User: The target is a DALR anticodon binding domain-containing protein from Ciona intestinalis, with this sequence: MYNYSRLATLLQKYEAEVENGKYPKLPRITEIDFTLLDENEEHTIVDYLWKFDDILDDFYACFDENSQLISSNFKPHLVVAYLRQFCKVLSSFYSRYHVLGRNLSHLLPIMHVRIYLIKAVKIVLLKLFKILNIEPLEQM

The starting design is this 79-residue minibinder: PSKAELLARQRRRLARRQRRGRRISLNVMRARAVAAGRPELLGDEDAFERWMDRQADYVSVFLDDPLDELVDIVVAARR

In silico complex, binder last:
């Protein structure tokens, strides 16, 4: 299942509902209570998001600053394994929780924090797809 | 470390990575300009940057993404 397109569709729907007045505007991140992320799947997603910095540092370490070539030390299978496991957790999250809900004052805080979480996941997935798509660049 | 200290640390880590990625991207694009028969672009930074922007698909992995927002969210969500 392609989790990126699912996330993009969800965020587009959220933004449309804000624009047509069904939902209030997304509060600034400093106004969000991230302690509302109580579910095990949510904690696991945050753990994967945190580990992404190590994925990036390992990837960038494979490049000579004076060269366009990926060194023989690049291990794309580790990036694929990370992505595959992350997507498994994301699929479990989607199957168990409805992110977009009714516009009720007690439901908005958890919806808003989950929207921020999904925005972060989308950024990571997009970057991973760019990393995995660069193999043609080595041959330039 | 406080959340503020952690954010500053992760922002510096991001900035270091972005600087390295920009250097790698520039080296790739300089080699491509020569290969395309356009070595004069290397002497004209504004023309080179405009030409680079039109080539974005091949080096987009090294260009700036909105990773500032990612860092902010991840630090805020960290237990």
């Amino acid at each position: 299942m392609y989790n990126y397109s699912r996330l993009a569709t969800l965020l587009q729907k959220y933004e449309a509902e804000v624009e047509n007045g069904k939902y209030p505007k997304l509060p600034r991140i400093t106004e969000i209570d991230f302690t509302l992320l109580d579910e095990n799947e949510e904690h696991t997603i945050v753990d994967y998001l945190w580990k992404f910095d190590d994925i990036l540092d390992d990837f960038y370490a494979c490049f000579d600053e004076n060269s366009q070539l990926i060194s023989s030390n690049f291990k794309p299978h580790l990036v694929v394994a990370y992505l595959r496991q992350f997507c498994k957790v994301l699929s479990s999250f989607y199957s168990r929780y409805h992110v977009l809900g009714r516009n009720l004052s007690h439901l908005l805080p958890i919806m808003h924090v989950r929207i921020y979480l999904i925005k972060a996941v989308k950024i990571v997935l997009l970057k991973l797809f760019k990393i995995l798509n660069i193999e043609p660049l080595e041959q330039m | 470390p406080s959340k503020a200290e952690l954010l500053a640390r992760q922002r510096r880590r991001l900035a270091r990575r972005q600087r390295r990625g920009r250097r790698i991207s520039l080296n790739v694009m300089r080699a491509r300009a020569v290969a395309a028969g356009r070595p004069e672009l290397l002497g004209d930074e504004d023309a080179f940057e405009r030409w680079m922007d039109r080539q974005a698909d091949y080096v987009s992995v090294f260009l700036d993404d909105p990773l500032d927002e990612l860092v902010d969210i991840v630090v805020a969500a960290r237990r």

How does it sit?

Advisor: All structures and binding effects here are computed predictions rather than laboratory measurements. The binder's first helix presents Arg13, Arg17, Arg20 and Arg23 to the target's acidic Asp53, Asp54, Asp57 and Glu65. Its fourth helix sets Val61 and Phe62 around target Phe59. Its fifth lays Leu70, Ile73, Val74 and Ala77 along a hydrophobic surface that includes target Phe34, Trp50 and Ala120.

User: The first trial changes the binder by V28Q, P39D, Y58F and R78V. What happens?

Advisor: Tyr58 rests on target Leu137 and Arg78 on target Trp50; the others lack steady contacts. The set is predicted to be severely damaging. The binder docks differently, with Phe58 disengaged and Val78 on target Phe34 and Val46. No single cause can be separated out.

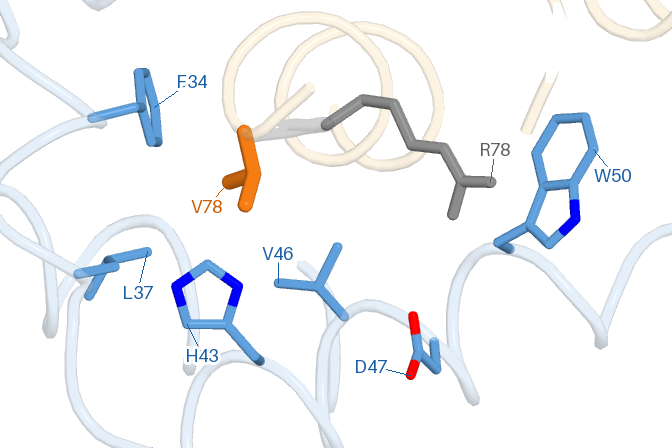
R78V near target Phe34, Val46 and Trp50, with the old side chain gray, the new one orange and target residues blue. Only one of the repeated predictions is pictured each time, with dashes for its possible hydrogen bonds; the discussion ignores those that don't recur across predictions.

User: What about G21I, R32S, D65W and P66F?

Advisor: Asp65 forms salt bridges with target Lys127 and Lys130. Gly21 and Pro66 only graze the target, and Arg32 has no steady partner. This variant is expected to be a much weaker binder. No reliable pose emerges, perhaps because bulky aromatics replace both a matched charge and a shape-setting proline.

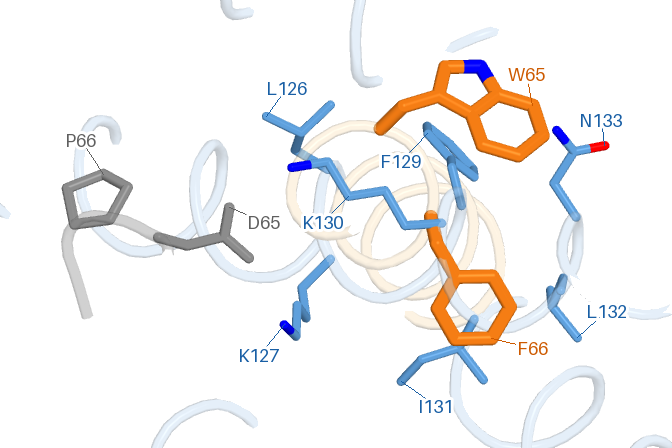
D65W and P66F, overlaid on the earlier pose, near target Lys127 and Lys130.

User: And Q10H, V61W, L67F and A77M?

Advisor: Gln10 touches target Trp50 and hydrogen-bonds to target Asp53. Val61 nestles among target Phe59, Lys130, Ile131 and Ile134, Ala77 meets target Phe34 and Val46, and Leu67 makes little contact. Together the changes are predicted to be highly damaging. Trp61 keeps its partners and Phe67 and Met77 gain some, but His10 loses the hydrogen bond and packing disappears elsewhere. The added bulk may prevent close seating.

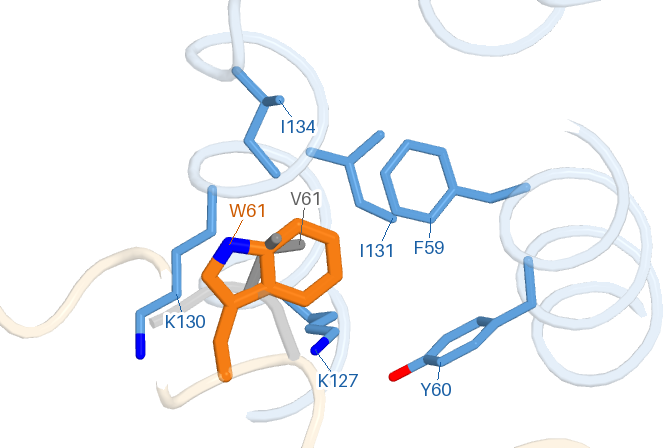
V61W among target Phe59, Lys130, Ile131 and Ile134.

User: How do R13Q, G21A, N27S and P66I fare?

Advisor: Arg13 pairs with target Asp54 and Asp57, and Asn27 hydrogen-bonds to the backbone of target Glu65; the others are marginal contacts. A far weaker binder is expected. Its placement is uncertain, plausibly because glutamine cannot supply the charge this acidic patch attracts.

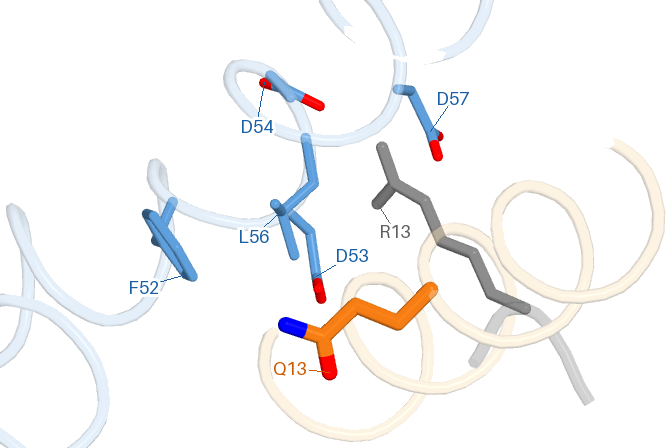
R13Q, overlaid on the earlier pose, near target Asp53, Asp54 and Asp57.

User: Next come V28Q, R32A, V74I and R78V.

Advisor: Val74 lies against target Leu49 and Trp50, and Arg78 also against Trp50; the others have no steady partners. The combination is predicted to be very damaging. There is no dependable pose to explain it, though isoleucine could crowd a snug site.

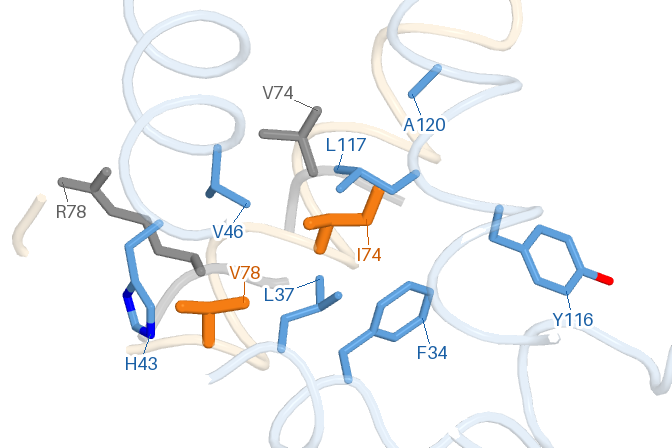
V74I and R78V with target Phe34, Val46 and Tyr116.

User: What do Q55N and Y58M do?

Advisor: Gln55, in a loop, has no steady contact, while Tyr58 touches target Leu137. The pair is predicted to be advantageous. Met58 reaches target Glu135 as well as Leu137, and Asn55 stays free. Flexible methionine may fit this edge better, although either change could be responsible. Both carry forward into the current lead.

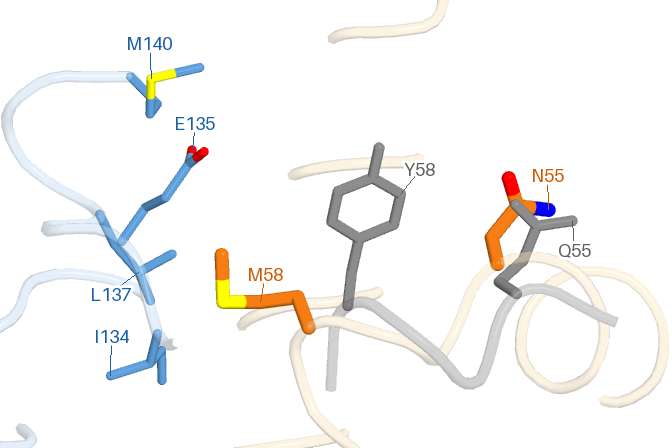
Y58M and Q55N near target Glu135 and Leu137.

User: Suppose that design receives A76M and R79H.

Advisor: Ala76 sits on target Phe34, and the terminal Arg79 hydrogen-bonds to target His43. The result is expected to be a much weaker binder. Both new residues disengage, the pose shifts, and binder Leu6 and Gln10 leave target Trp50. Methionine may be too large here, or histidine too short.

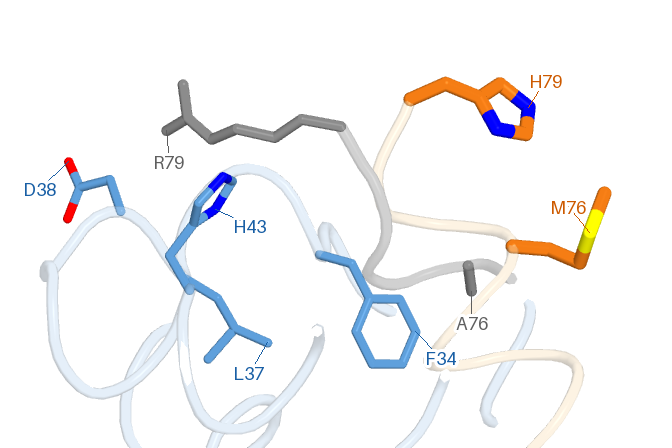
A76M and R79H near target Phe34 and His43.

User: What about Q10I with P66K?

Advisor: Gln10 engages target Trp50 and Asp53, while Pro66 brushes target Ile123. These changes are predicted to be strongly damaging. Ile10 keeps the packing but cannot form the side-chain hydrogen bond. Lys66 rests on Ile123, and binder Asp64 gains a salt bridge, but binder Asn27 loses its hydrogen bond. Lost polar anchoring, or a positive charge near the target's lysines, may be responsible.

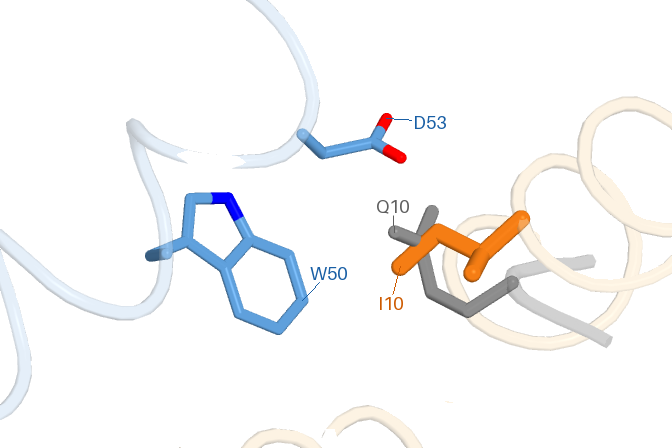
Q10I beside target Trp50 and Asp53.

User: And A33V, D44S, M58F and R78V?

Advisor: Met58 touches target Glu135 and Leu137, and Arg78 target Trp50; the others have no lasting contacts. The set is predicted to be tolerated, with about the same binding, and the current lead stays. Val78 still meets Trp50, while Phe58 disengages. Neither that methionine nor that arginine seems essential, so Y58F and R78V alone probably do not explain the earlier losses.

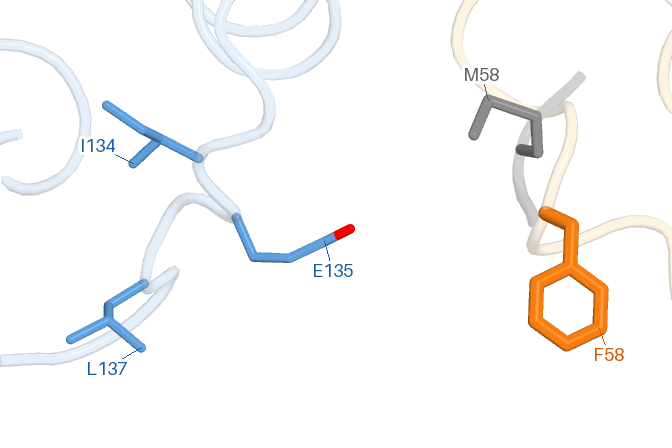
M58F near target Ile134, Glu135 and Leu137.

User: What follows from F62M, E69Q, D72Y and V75Y?

Advisor: Phe62 joins the aromatic cluster of target Phe59, Tyr60 and Phe63, and Glu69 pairs with target Lys119. Asp72 and Val75 are peripheral. Expect a far weaker binder. The prediction settles on no clear pose, possibly because ring packing and a salt bridge disappear together.

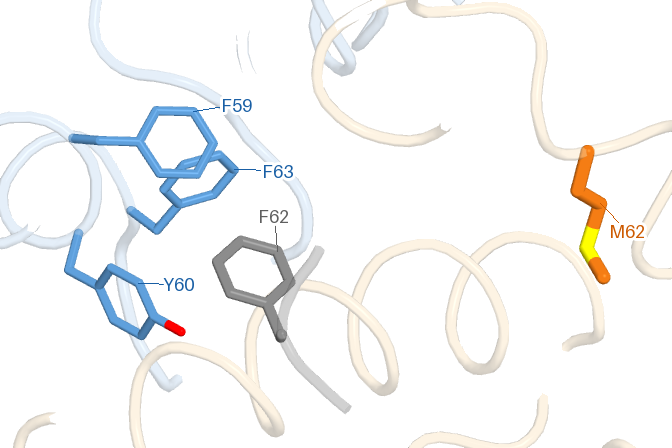
F62M, overlaid on the earlier pose, beside target Phe59, Tyr60 and Phe63.

User: How about I24V and A76G?

Advisor: Ile24 leans on target Phe63, and Ala76 on target Phe34. Trimming both is predicted to be severely damaging. The binder adopts another pose, with Val24 on target Phe59 and Tyr60 and Gly76 out of contact. Each loses hydrophobic surface, and glycine may also loosen the helix.

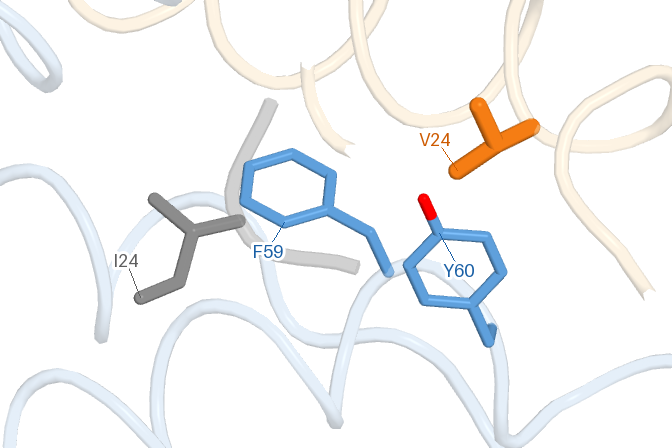
I24V near target Phe59 and Tyr60, with the old binder overlaid on the new pose.

User: Consider R17V, N27S, D72Y and R78F.

Advisor: Arg17 bridges target Asp53 and Asp57 while lying along target Leu56 and Tyr60. Asn27 holds the backbone of target Glu65, Arg78 touches target Trp50, and Asp72 grazes target Ile29. The variant is expected to be a much weaker binder. No trustworthy pose results; valine's lack of reach and charge is one likely factor.

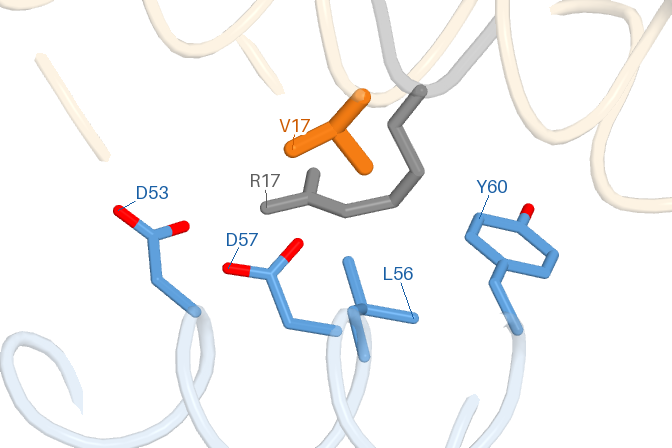
R17V near target Asp53, Leu56, Asp57 and Tyr60.

User: And R20H, E69Y, A76M and R78Y?

Advisor: Arg20 pairs with target Glu65 and hydrogen-bonds to the backbone of target Tyr60 and Phe63. Glu69, Ala76 and Arg78 meet target Lys119, Phe34 and Trp50, respectively. The predicted effect is very damaging. The docking is unresolved, but shorter, mostly neutral histidine probably cannot reproduce arginine's network, and tyrosine cannot replace glutamate's charge.

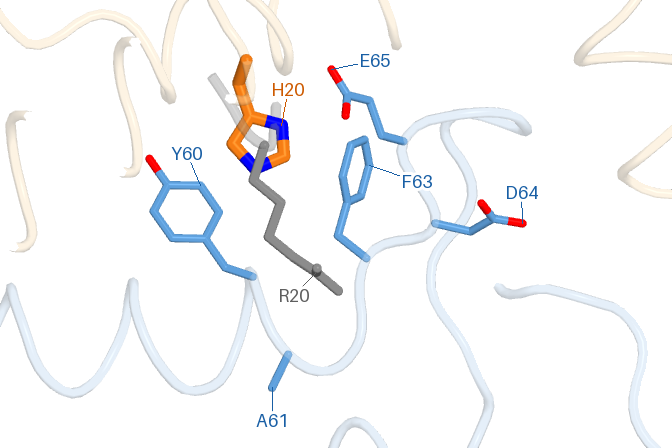
R20H near target Tyr60, Phe63 and Glu65.

User: What happens with V28Q, D46E, P66E and L67E?

Advisor: In the current lead, Val28 touches target Gln68 and Leu137, Pro66 and Leu67 skim target Ile123, and Asp46 has no steady partner. This variant is expected to be a stronger binder. Glu67 forms a salt bridge with target Lys127, Glu66 rests on Ile123, and Gln28 moves to target Phe63, although Met58 leaves Leu137. Added negative charge plausibly suits the lysine-bearing helix, but no change is isolated. All four carry forward.

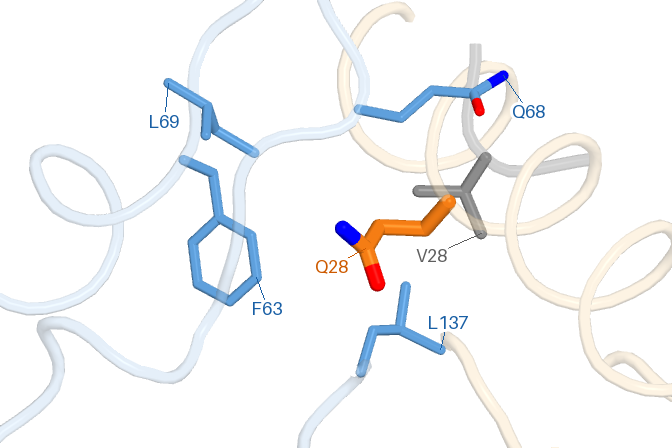
V28Q near target Phe63, Gln68 and Leu137.

User: Now take R17K, A31I, L70G and A77G.

Advisor: Arg17 binds target Asp53 and Asp57, and Ala31 touches target Gln68. Leu70 fits among target Phe52, Ala120, Ile123 and Val124, and Ala77 against target Phe34 and Val46. The set is predicted to be highly damaging. No credible pose appears. The glycines probably remove packing and destabilize their helix, so lysine's own effect remains unknown.

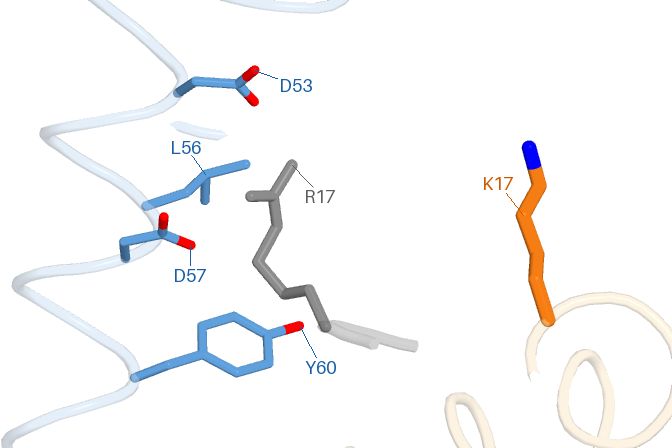
R17K, overlaid on the earlier pose, near target Asp53 and Asp57.

User: What about A8E, Q18R, S25L and A56P?

Advisor: None of the old residues steadily touches the target. The changes are predicted to be advantageous, and they carry forward. The new residues make no steady contacts either, but binder Asn27 gains target Ser67, and binder Asp57 gains target Lys130 and a hydrogen bond to target Asn133. The effect seems indirect, perhaps through the binder's own shape.

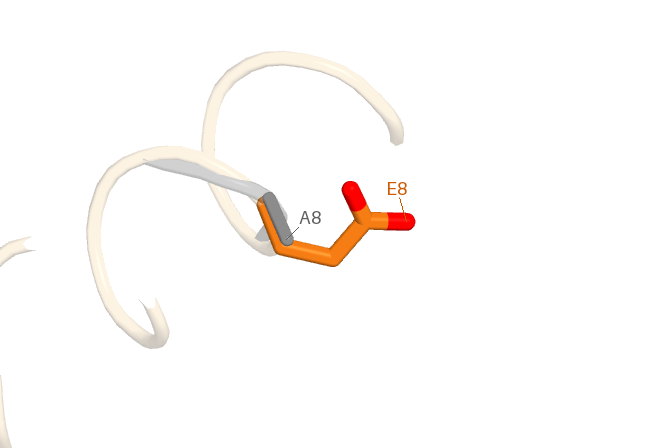
A8E, with no target residue close enough to be drawn.

User: Which design is best overall?

Advisor: That last variant, which has a confidently predicted interface and is expected to be a much stronger binder than the start. Its sequence is: PSKAELLERQRRRLARRRRRGRRILLNQMRARAVAAGRPELLGDEEAFERWMDRNPDMVSVFLDDEEDELVDIVVAARR

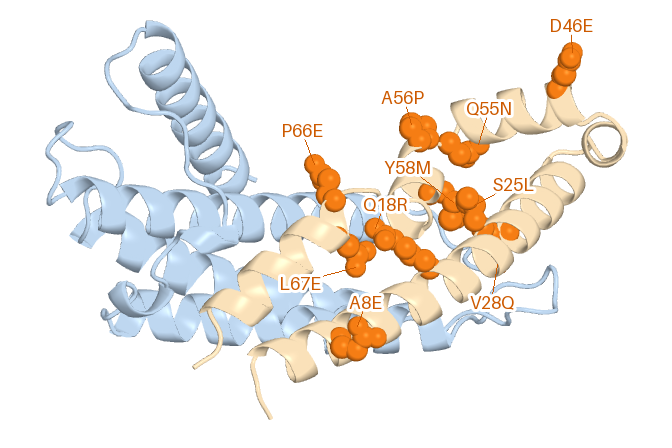
The final complex, with the target pale blue, the binder pale orange and side chains differing from the start as orange spheres.

User: What does this target want from a binder?

Advisor: The predictions favor long, positive side chains at binder positions 13, 17, 20 and 23, facing the target's acidic residues, with hydrogen-bonding amides at 10 and 27. They favor acids at 64, 67 and 69, facing target Lys127 and Lys119, although binder Glu67 also lies near the like-charged target Asp53.

The modelled hydrophobic fit uses the binder's aromatic Phe62, medium-sized Ile24, Val61, Leu70, Ile73 and Val74, and small Ala76 and Ala77. Positions 58 and 78 appear more forgiving.

Because the changes come in groups, individual preferences remain inferences. Still, the predictions favor keeping the matched charges and avoiding both extra bulk at snug sites and glycine in the fifth helix.